Researcher: The target is a phage tail protein, or possibly one domain of it: MTPASYVRSILVNKISQLPNLSAEHIHAFFVGNDLTNTDPILVITELPDYSQDYGNSRPVSVKKQVQIEFYYPKDYQEDMSAIEQAVKDLLLANDLYCNSDAGHVLTPDTQNIENTLKFIYTKEEI

The starting binder is a nanobody: QVKLEESGGGLVQAGGSLRLSCAASGRTFSINLMGWFRQTPGKERELVAAINLRYGVTHYADSVKGRFTISRDNAKSTVYLQMNSLKPEDTAVYYCAAFDPSDFKQYWGPGTQVTVSS

Computed backbone of the complex, before any changes:
Amino acid sequence: MTPASYVRSILVNKISQLPNLSAEHIHAFFVGNDLTNTDPILVITELPDYSQDYGNSRPVSVKKQVQIEFYYPKDYQEDMSAIEQAVKDLLLANDLYCNSDAGHVLTPDTQNIENTLKFIYTKEEI
Amino acid sequence: QVKLEESGGGLVQAGGSLRLSCAASGRTFSINLMGWFRQTPGKERELVAAINLRYGVTHYADSVKGRFTISRDNAKSTVYLQMNSLKPEDTAVYYCAAFDPSDFKQYWGPGTQVTVSS
């Protein structure tokens, strides 16, 4: 299972703990055929590996890095920070640590809000 | 507000190669995801390859790994799909797609036919 699909599976398996999110709006790699204009869209992508640990000159563990891009519809009225914190708490409970929070920014044309969170976790290699 | 145009499709013999291009025009500065889908009659579109334009990270469907390569032009919102070692099973209409978070929309090109003869 790819890192992005792994993270998506954690969120979807516990979707009831995530306010205002639905499994159908959480995507790995690309949005696809999501036609919502009222719900947040999450897109999970992989970043280059954060670091590798070695034994006997071979990797024994790797720190994987993923990002979650939160895209909010225009005029979104719900508490975006509460949504993002619930995701952070769930991923922390699964040993994924948020190491970057870009903060809420407006898109230039349509005044949609977005945020990007980055997470690291350790995957054992051998 | 964003227009996608594919080019480079056509007829090719099995084992051959083809390069598809997708040019995004219009208000392209906020597009952050682009990719290629394909569709055969009677089936849903399937993701073939995707690229995150902000970070350059790529993803491929298992059926095309090692044969197809997605890439981008650094100077513009244009992506390419290099298709090598083509098989008859790759015959499909190939669609370019882009997601623009600034208007909360996914855009599709009109599609280009790729036909691989045995």
């Amino acid at each position: 299972m790819t890192p992005a699909s792994y993270v998506r599976s954690i969120l979807v398996n516990k979707i009831s703990q995530l306010p205002n999110l639905s499994a159908e709006h959480i995507h790995a790699f690309f949005v696809g055929n999501d036609l919502t204009n009222t719900d947040p869209i999450l897109v999970i992508t992989e970043l280059p590996d954060y670091s590798q640990d070695y034994g006997n000159s071979r990797p024994v563990s790797v720190k994987k890095q993923v990002q979650i891009e939160f895209y909010y519809p225009k005029d979104y009225q719900e508490d975006m920070s509460a949504i993002e914190q619930a995701v952070k708490d769930l991923l922390l409970a699964n040993d994924l640590y948020c190491n970057s929070d870009a903060g809420h920014v407006l898109t230039p044309d349509t005044q949609n809000i977005e945020n990007t969170l980055k997470f690291i976790y350790t995957k054992e290699e051998i | 507000q964003v227009k996608l145009e594919e080019s480079g499709g056509g007829l090719v013999q099995a084992g051959g190669s083809l390069r598809l291009s997708c040019a995004a025009s219009g208000r392209t500065f906020s597009i952050n995801l682009m990719g290629w889908f394909r569709q055969t009659p009677g089936k849903e579109r399937e993701l073939v390859a995707a690229i995150n334009l902000r970070y350059g990270v790529t993803h491929y469907a298992d059926s095309v790994k090692g044969r197809f390569t997605i890439s981008r032009d650094n100077a513009k919102s244009t992506v390419y799909l290099q298709m090598n070692s083509l098989k008859p099973e790759d015959t499909a209409v190939y669609y370019c797609a882009a997601f623009d978070p600034s208007d909360f929309k996914q855009y599709w090109g009109p599609g280009t036919q790729v036909t691989v003869s045995s």

Numbering runs sequentially along each chain, with no antibody scheme. How does the nanobody sit?

Modeller: All the structures and effects I describe are computed, not measured. The nanobody covers several strands and their neighboring loops. Its Leu33, Phe37, Ala50 and Ala97 gather around the target's Phe30, while Phe99, Pro101 and Phe104 in CDR3 meet the target's Tyr71. Binder Arg54 forms salt bridges with target Glu69 and Glu114, and binder Arg27 forms one with target Asp109.

Researcher: What does P101W do in CDR3?

Modeller: It is predicted to leave binding about the same. Proline rests against the target's Tyr71, and tryptophan keeps that contact while reaching target Thr107 and Glu114. However, binder Ala50 loses target Phe30 and binder Phe104 loses target Thr36, which may cancel the gain. The starting sequence remains the working design.

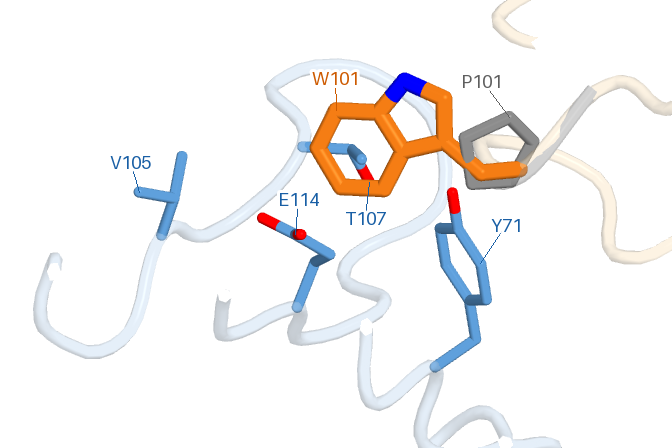
P101W near target Tyr71, Thr107 and Glu114, with the old side chain gray, the new one orange and target residues blue. These views use one predicted model apiece and draw its polar contacts as dashes; some don't hold up in repeat predictions, and the text doesn't count them.

Researcher: And N32I, in CDR1?

Modeller: The computed effect is neutral, so the swap is not kept. Asparagine hydrogen-bonds to the target's Glu69 and Tyr71, whereas isoleucine simply lies against Tyr71. Nonpolar contact seems able to stand in for those bonds.

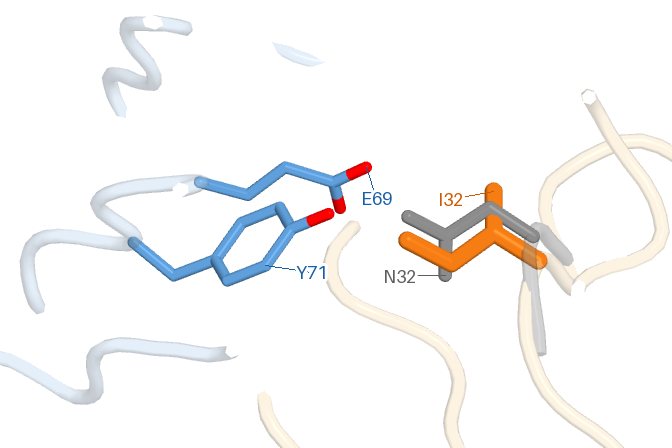
N32I beside target Glu69 and Tyr71.

Researcher: What about R54S + F99Y?

Modeller: That pair is computed to be unfavorable and is dropped. Serine cannot make the salt bridges from Arg54 in CDR2 to target Glu69 and Glu114. Tyrosine adds a hydroxyl where Phe99 meets target Val31 and Tyr71. The design has no reliable placement, and either swap could be responsible.

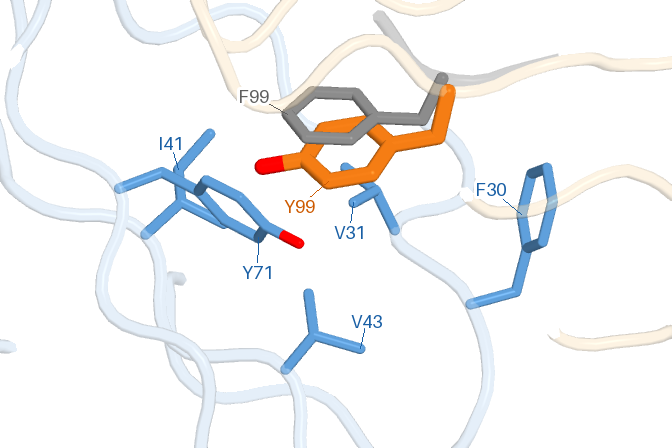
F99Y overlaid on the earlier pose, with target Phe30, Val31 and Tyr71.

Researcher: How does N52D + F104N fare?

Modeller: It is predicted to diminish binding. Asn52 in CDR2 only grazes target Thr45, Gln67 and Glu69, and aspartate could bring a negative charge near that glutamate. Phe104 nestles among target Thr36, Asn37, Ile41, Tyr71, Tyr72 and Pro73, a space asparagine would probably fill poorly. The new pose is uncertain, so both ideas are inferences.

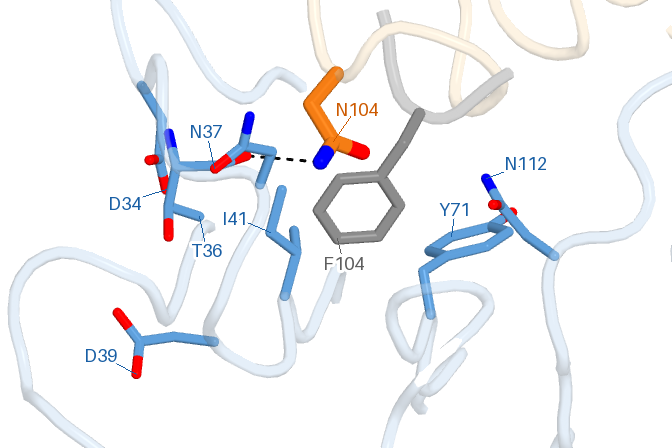
F104N among target Thr36, Asn37, Ile41 and Tyr71.

Researcher: What happens with N32D + L33V in CDR1?

Modeller: Predicted binding hardly changes, although the pose shifts. Asp32 gives up the asparagine's hydrogen bonds and sits near the like-charged target Glu69. Val33 keeps target Phe30 but, unlike leucine, misses Val43. Binder Tyr55 and Val57 pick up target Pro48 while other contacts slip away, so the shift may compensate. The working design stays.

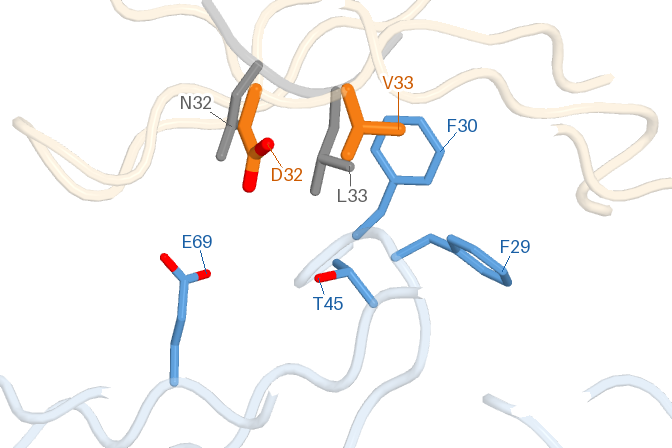
N32D + L33V near target Phe30, Thr45 and Glu69, with the old binder overlaid on the new pose.

Researcher: And H59M + F99V?

Modeller: This design is computed to be strongly unfavorable, and its position on the target is unresolved. It replaces two rings: His59 in CDR2, against target Phe29, and Phe99, against target Val31 and Tyr71. Losing either flat surface could matter, and the pair cannot tell us which.

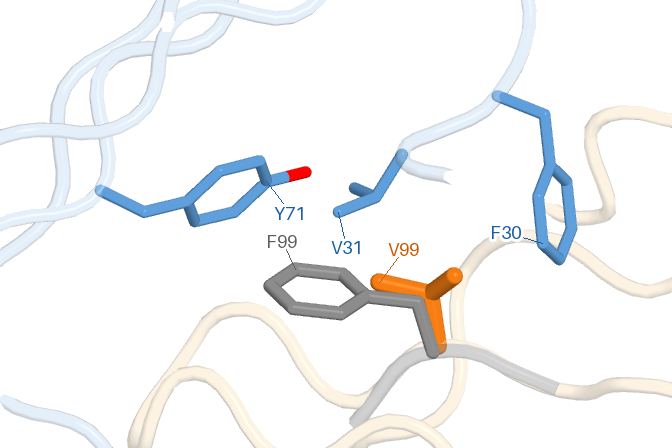
F99V overlaid on the earlier pose, with target Phe30, Val31 and Tyr71.

Researcher: What comes of N52L + F104E?

Modeller: The pair is predicted to diminish binding sharply. Leucine removes a polar group near target Thr45 and Glu69, and glutamate puts a charge where the Phe104 ring meets target Ile41, Tyr71 and Pro73. Burying that charge would plausibly be costly, but no trustworthy pose emerges to show it.

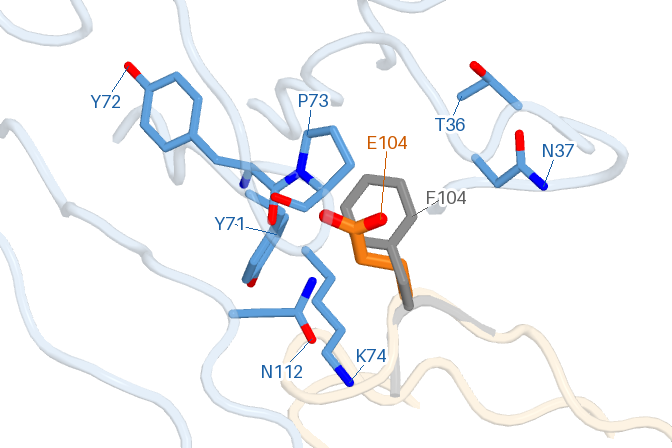
F104E overlaid on the earlier pose, with target Tyr71, Tyr72 and Pro73.

Researcher: What about F99L alone?

Modeller: It is computed to be highly unfavorable, leaving the nanobody without a dependable pose. Here the loss belongs to one swap. Leucine is still hydrophobic, which suggests that target Val31 and Tyr71 need the size or flat shape of phenylalanine.

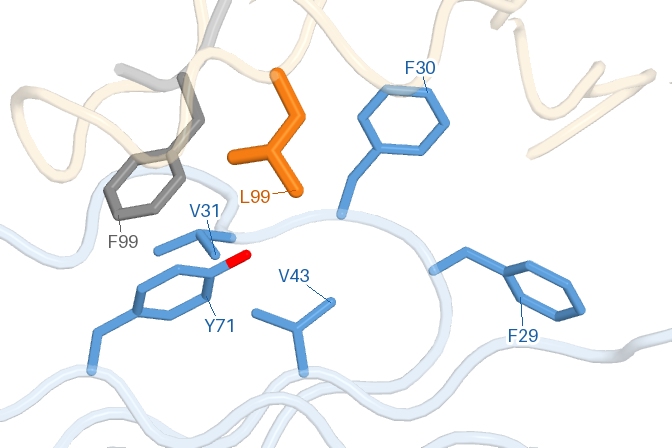
F99L near target Phe30, Val31 and Tyr71.

Researcher: How about N32D + N52L?

Modeller: Together they are predicted to diminish binding, and the placement is unclear. Both binder asparagines lie near target Glu69, and one turns acidic while the other turns nonpolar. N32D is tolerated alongside L33V, which casts some suspicion on N52L, though that other design sits in a shifted pose.

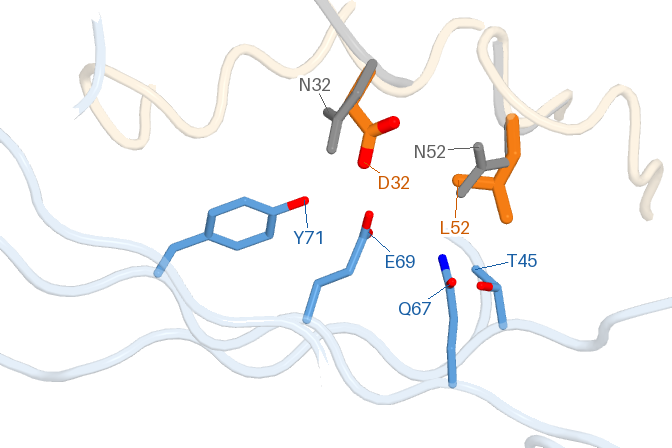
N32D + N52L overlaid on the earlier pose, with target Thr45, Gln67, Glu69 and Tyr71.

Researcher: And F99I?

Modeller: Also strongly unfavorable by computation, with no convincing pose. Like leucine, isoleucine offers a branched hydrocarbon in place of a ring, and it apparently cannot reproduce the fit against target Val31 and Tyr71.

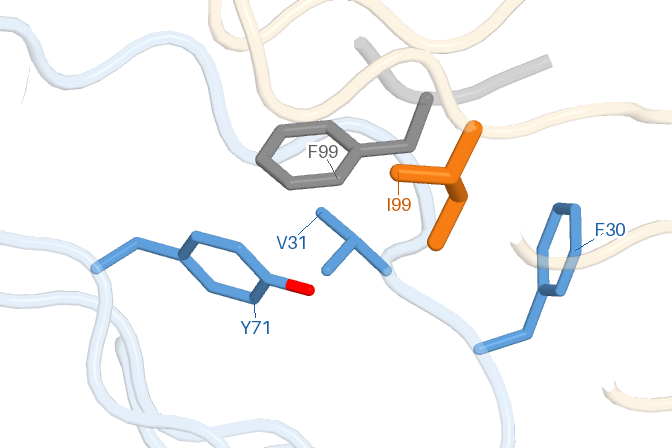
F99I near target Phe30, Val31 and Tyr71.

Researcher: What does R27L + N52G do?

Modeller: It is predicted to diminish binding greatly. Leucine cannot keep the salt bridge from Arg27 in CDR1 to target Asp109, and glycine removes the Asn52 side chain, perhaps loosening CDR2. With the pose in doubt, I cannot separate the two.

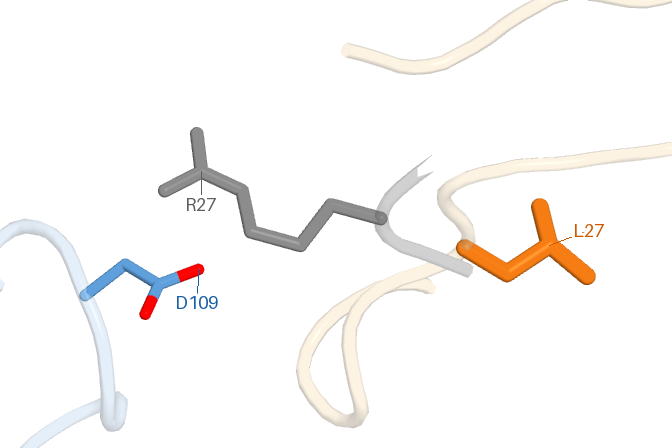
R27L overlaid on the earlier pose, with target Asp109.

Researcher: And R54E + F99V?

Modeller: The combination is computed to be unfavorable, again without a settled pose. Glutamate reverses the charge facing target Glu69 and Glu114, and valine removes the ring beside target Tyr71. Yet the drop is smaller than with H59M + F99V, which the contacts do not explain.

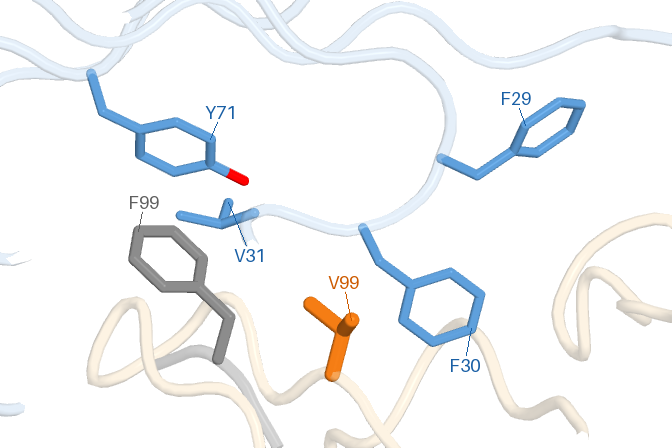
F99V near target Phe29, Phe30, Val31 and Tyr71.

Researcher: How does Y55S + F99M come out?

Modeller: It is predicted to diminish binding severely, so the working design is still the starting one. Tyr55 in CDR2 leans on target Leu47 and hydrogen-bonds to target Gln67, which serine is probably too short to do. Methionine replaces the Phe99 ring with a flexible chain. No firm pose results, and either swap may contribute.

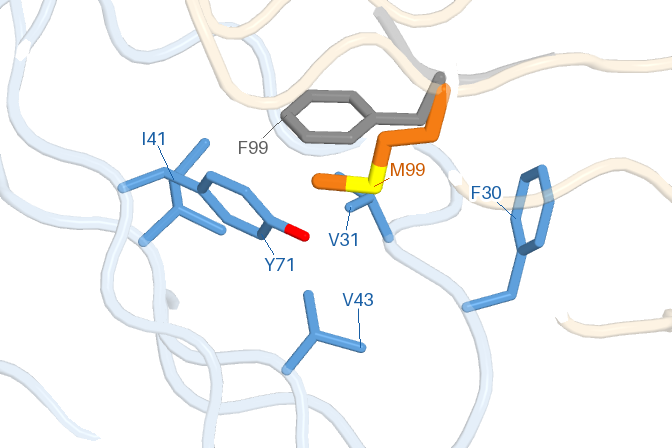
F99M overlaid on the earlier pose, with target Val31, Ile41 and Tyr71.

Researcher: What about L33F + Y55V?

Modeller: This pair is predicted to boost binding and becomes the working design. Phe33 keeps the leucine's contacts with target Phe30 and Val43 and extends to Glu69 and Tyr71. Val55 still touches target Leu47 but gives up Gln67, and binder Val57 moves from target Leu47 to Thr45. A larger ring filling space between the target's aromatics is a plausible explanation, though neither swap is isolated.

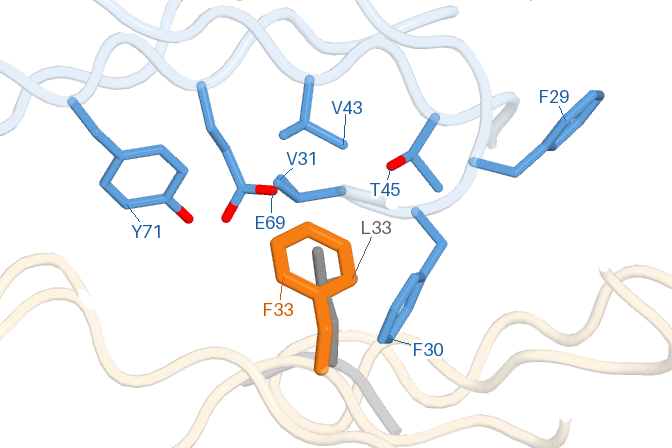
L33F among target Phe30, Val43, Glu69 and Tyr71.

Researcher: And S102D, in CDR3?

Modeller: It is computed to be favorable and is carried forward. Serine touches target Thr107 and makes a backbone hydrogen bond to target Thr110. Aspartate keeps these and settles along the target's loop, hydrogen-bonding to Thr107 and to the backbone of Asp109 and Thr110. The binder backbone at Pro101 and Asp102 also bonds to target Asn112, and binder Ser30 reaches target Pro108. This network seems to outweigh the like charge of target Asp109 nearby.

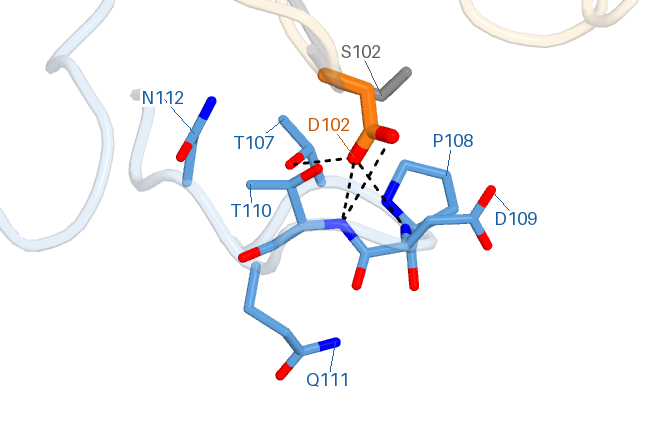
S102D beside target Thr107, Pro108, Asp109, Thr110 and Asn112.

Researcher: What happens with R27Y + D102R?

Modeller: Relative to the working design, it is computed to be very unfavorable and is set aside. Tyr27 loses the salt bridge to target Asp109 and finds no lasting contact. Arg102 still meets target Thr107 and Thr110 but lacks most of the aspartate's hydrogen bonds, and binder Phe29 and Ser30 leave target Pro108. The swaps may share the cost, as both weaken contact with the same loop.

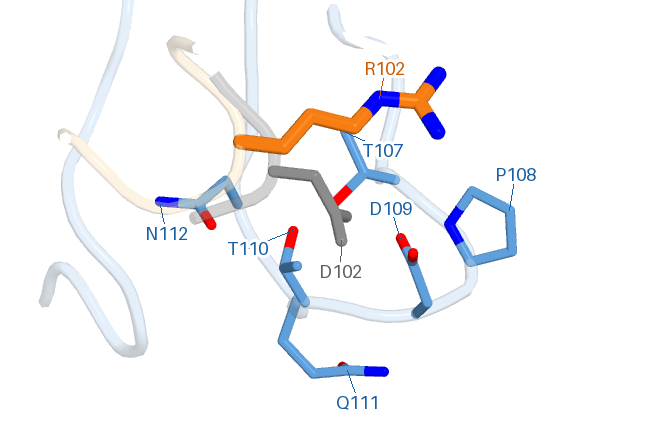
D102R beside target Thr107, Asp109 and Thr110.

Researcher: How about G35M + Q106V?

Modeller: They are predicted to boost binding, and both join the working design. Gly35 in CDR1 scarcely reaches target Phe30, whereas methionine lies against both Phe30 and Val31. In CDR3, Val106 keeps the glutamine's contact with target Val31 but loses its hydrogen bond to that residue's backbone. Fuller nonpolar cover of this patch may explain the gain, though the credit belongs to the pair.

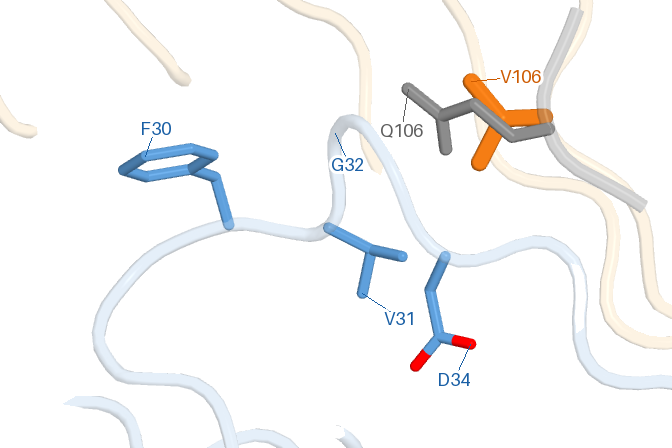
Q106V near target Phe30, Val31 and Gly32.

Researcher: And D102F?

Modeller: It is predicted to diminish binding steeply and is not kept. Phenylalanine touches only target Asp109, and the aspartate's hydrogen bonds disappear. Binder Arg27 also loses its salt bridge to Asp109, and binder Ser30 leaves target Pro108. This loop appears to favor a compact hydrogen-bond acceptor over bulk.

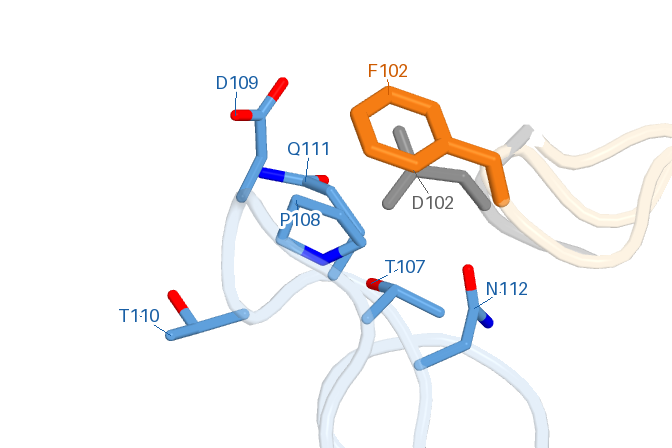
D102F beside target Thr107, Pro108, Asp109 and Thr110.

Researcher: Which design is best overall?

Modeller: The one carrying L33F + G35M + Y55V + S102D + Q106V. It is computed to be far more favorable than the start, with a confidently predicted interface.

Its sequence is: QVKLEESGGGLVQAGGSLRLSCAASGRTFSINFMMWFRQTPGKERELVAAINLRVGVTHYADSVKGRFTISRDNAKSTVYLQMNSLKPEDTAVYYCAAFDPDDFKVYWGPGTQVTVSS

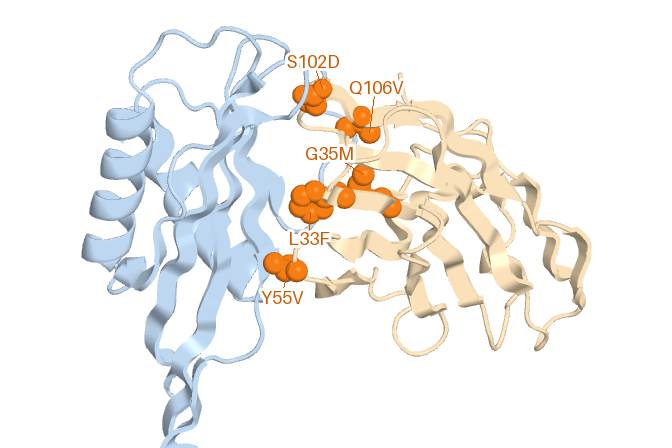
The whole final complex, with the target pale blue, the binder pale orange and side chains that differ from the start as orange spheres.

Researcher: So what does this target want from a binder?

Modeller: The predictions favor close hydrophobic cover of the target's Phe30, Val31, Val43 and Tyr71. Binder Phe99 is the clearest requirement, since leucine or isoleucine alone is computed to be very costly. Phe33 and Met35 add to that cover, with valines at binder positions 55 and 106, though all of these arrive in pairs. Binder Phe104 fills the neighboring site around target Ile41 and Pro73.

At the edges, the predictions favor polar partners, above all binder Asp102 for the target loop from Thr107 to Thr110. The best design also has Arg27 facing target Asp109, Arg54 facing target Glu114, and Asn52 hydrogen-bonding to target Thr45 and Glu69. Binder positions 32 and 101 look more tolerant.

The predictions argue against aliphatic side chains at binder position 99 and bulky ones at 102. Less certainly, because the evidence comes from paired swaps, they also argue against polar replacements for Phe104 and against removing Arg27, Asn52 or Arg54.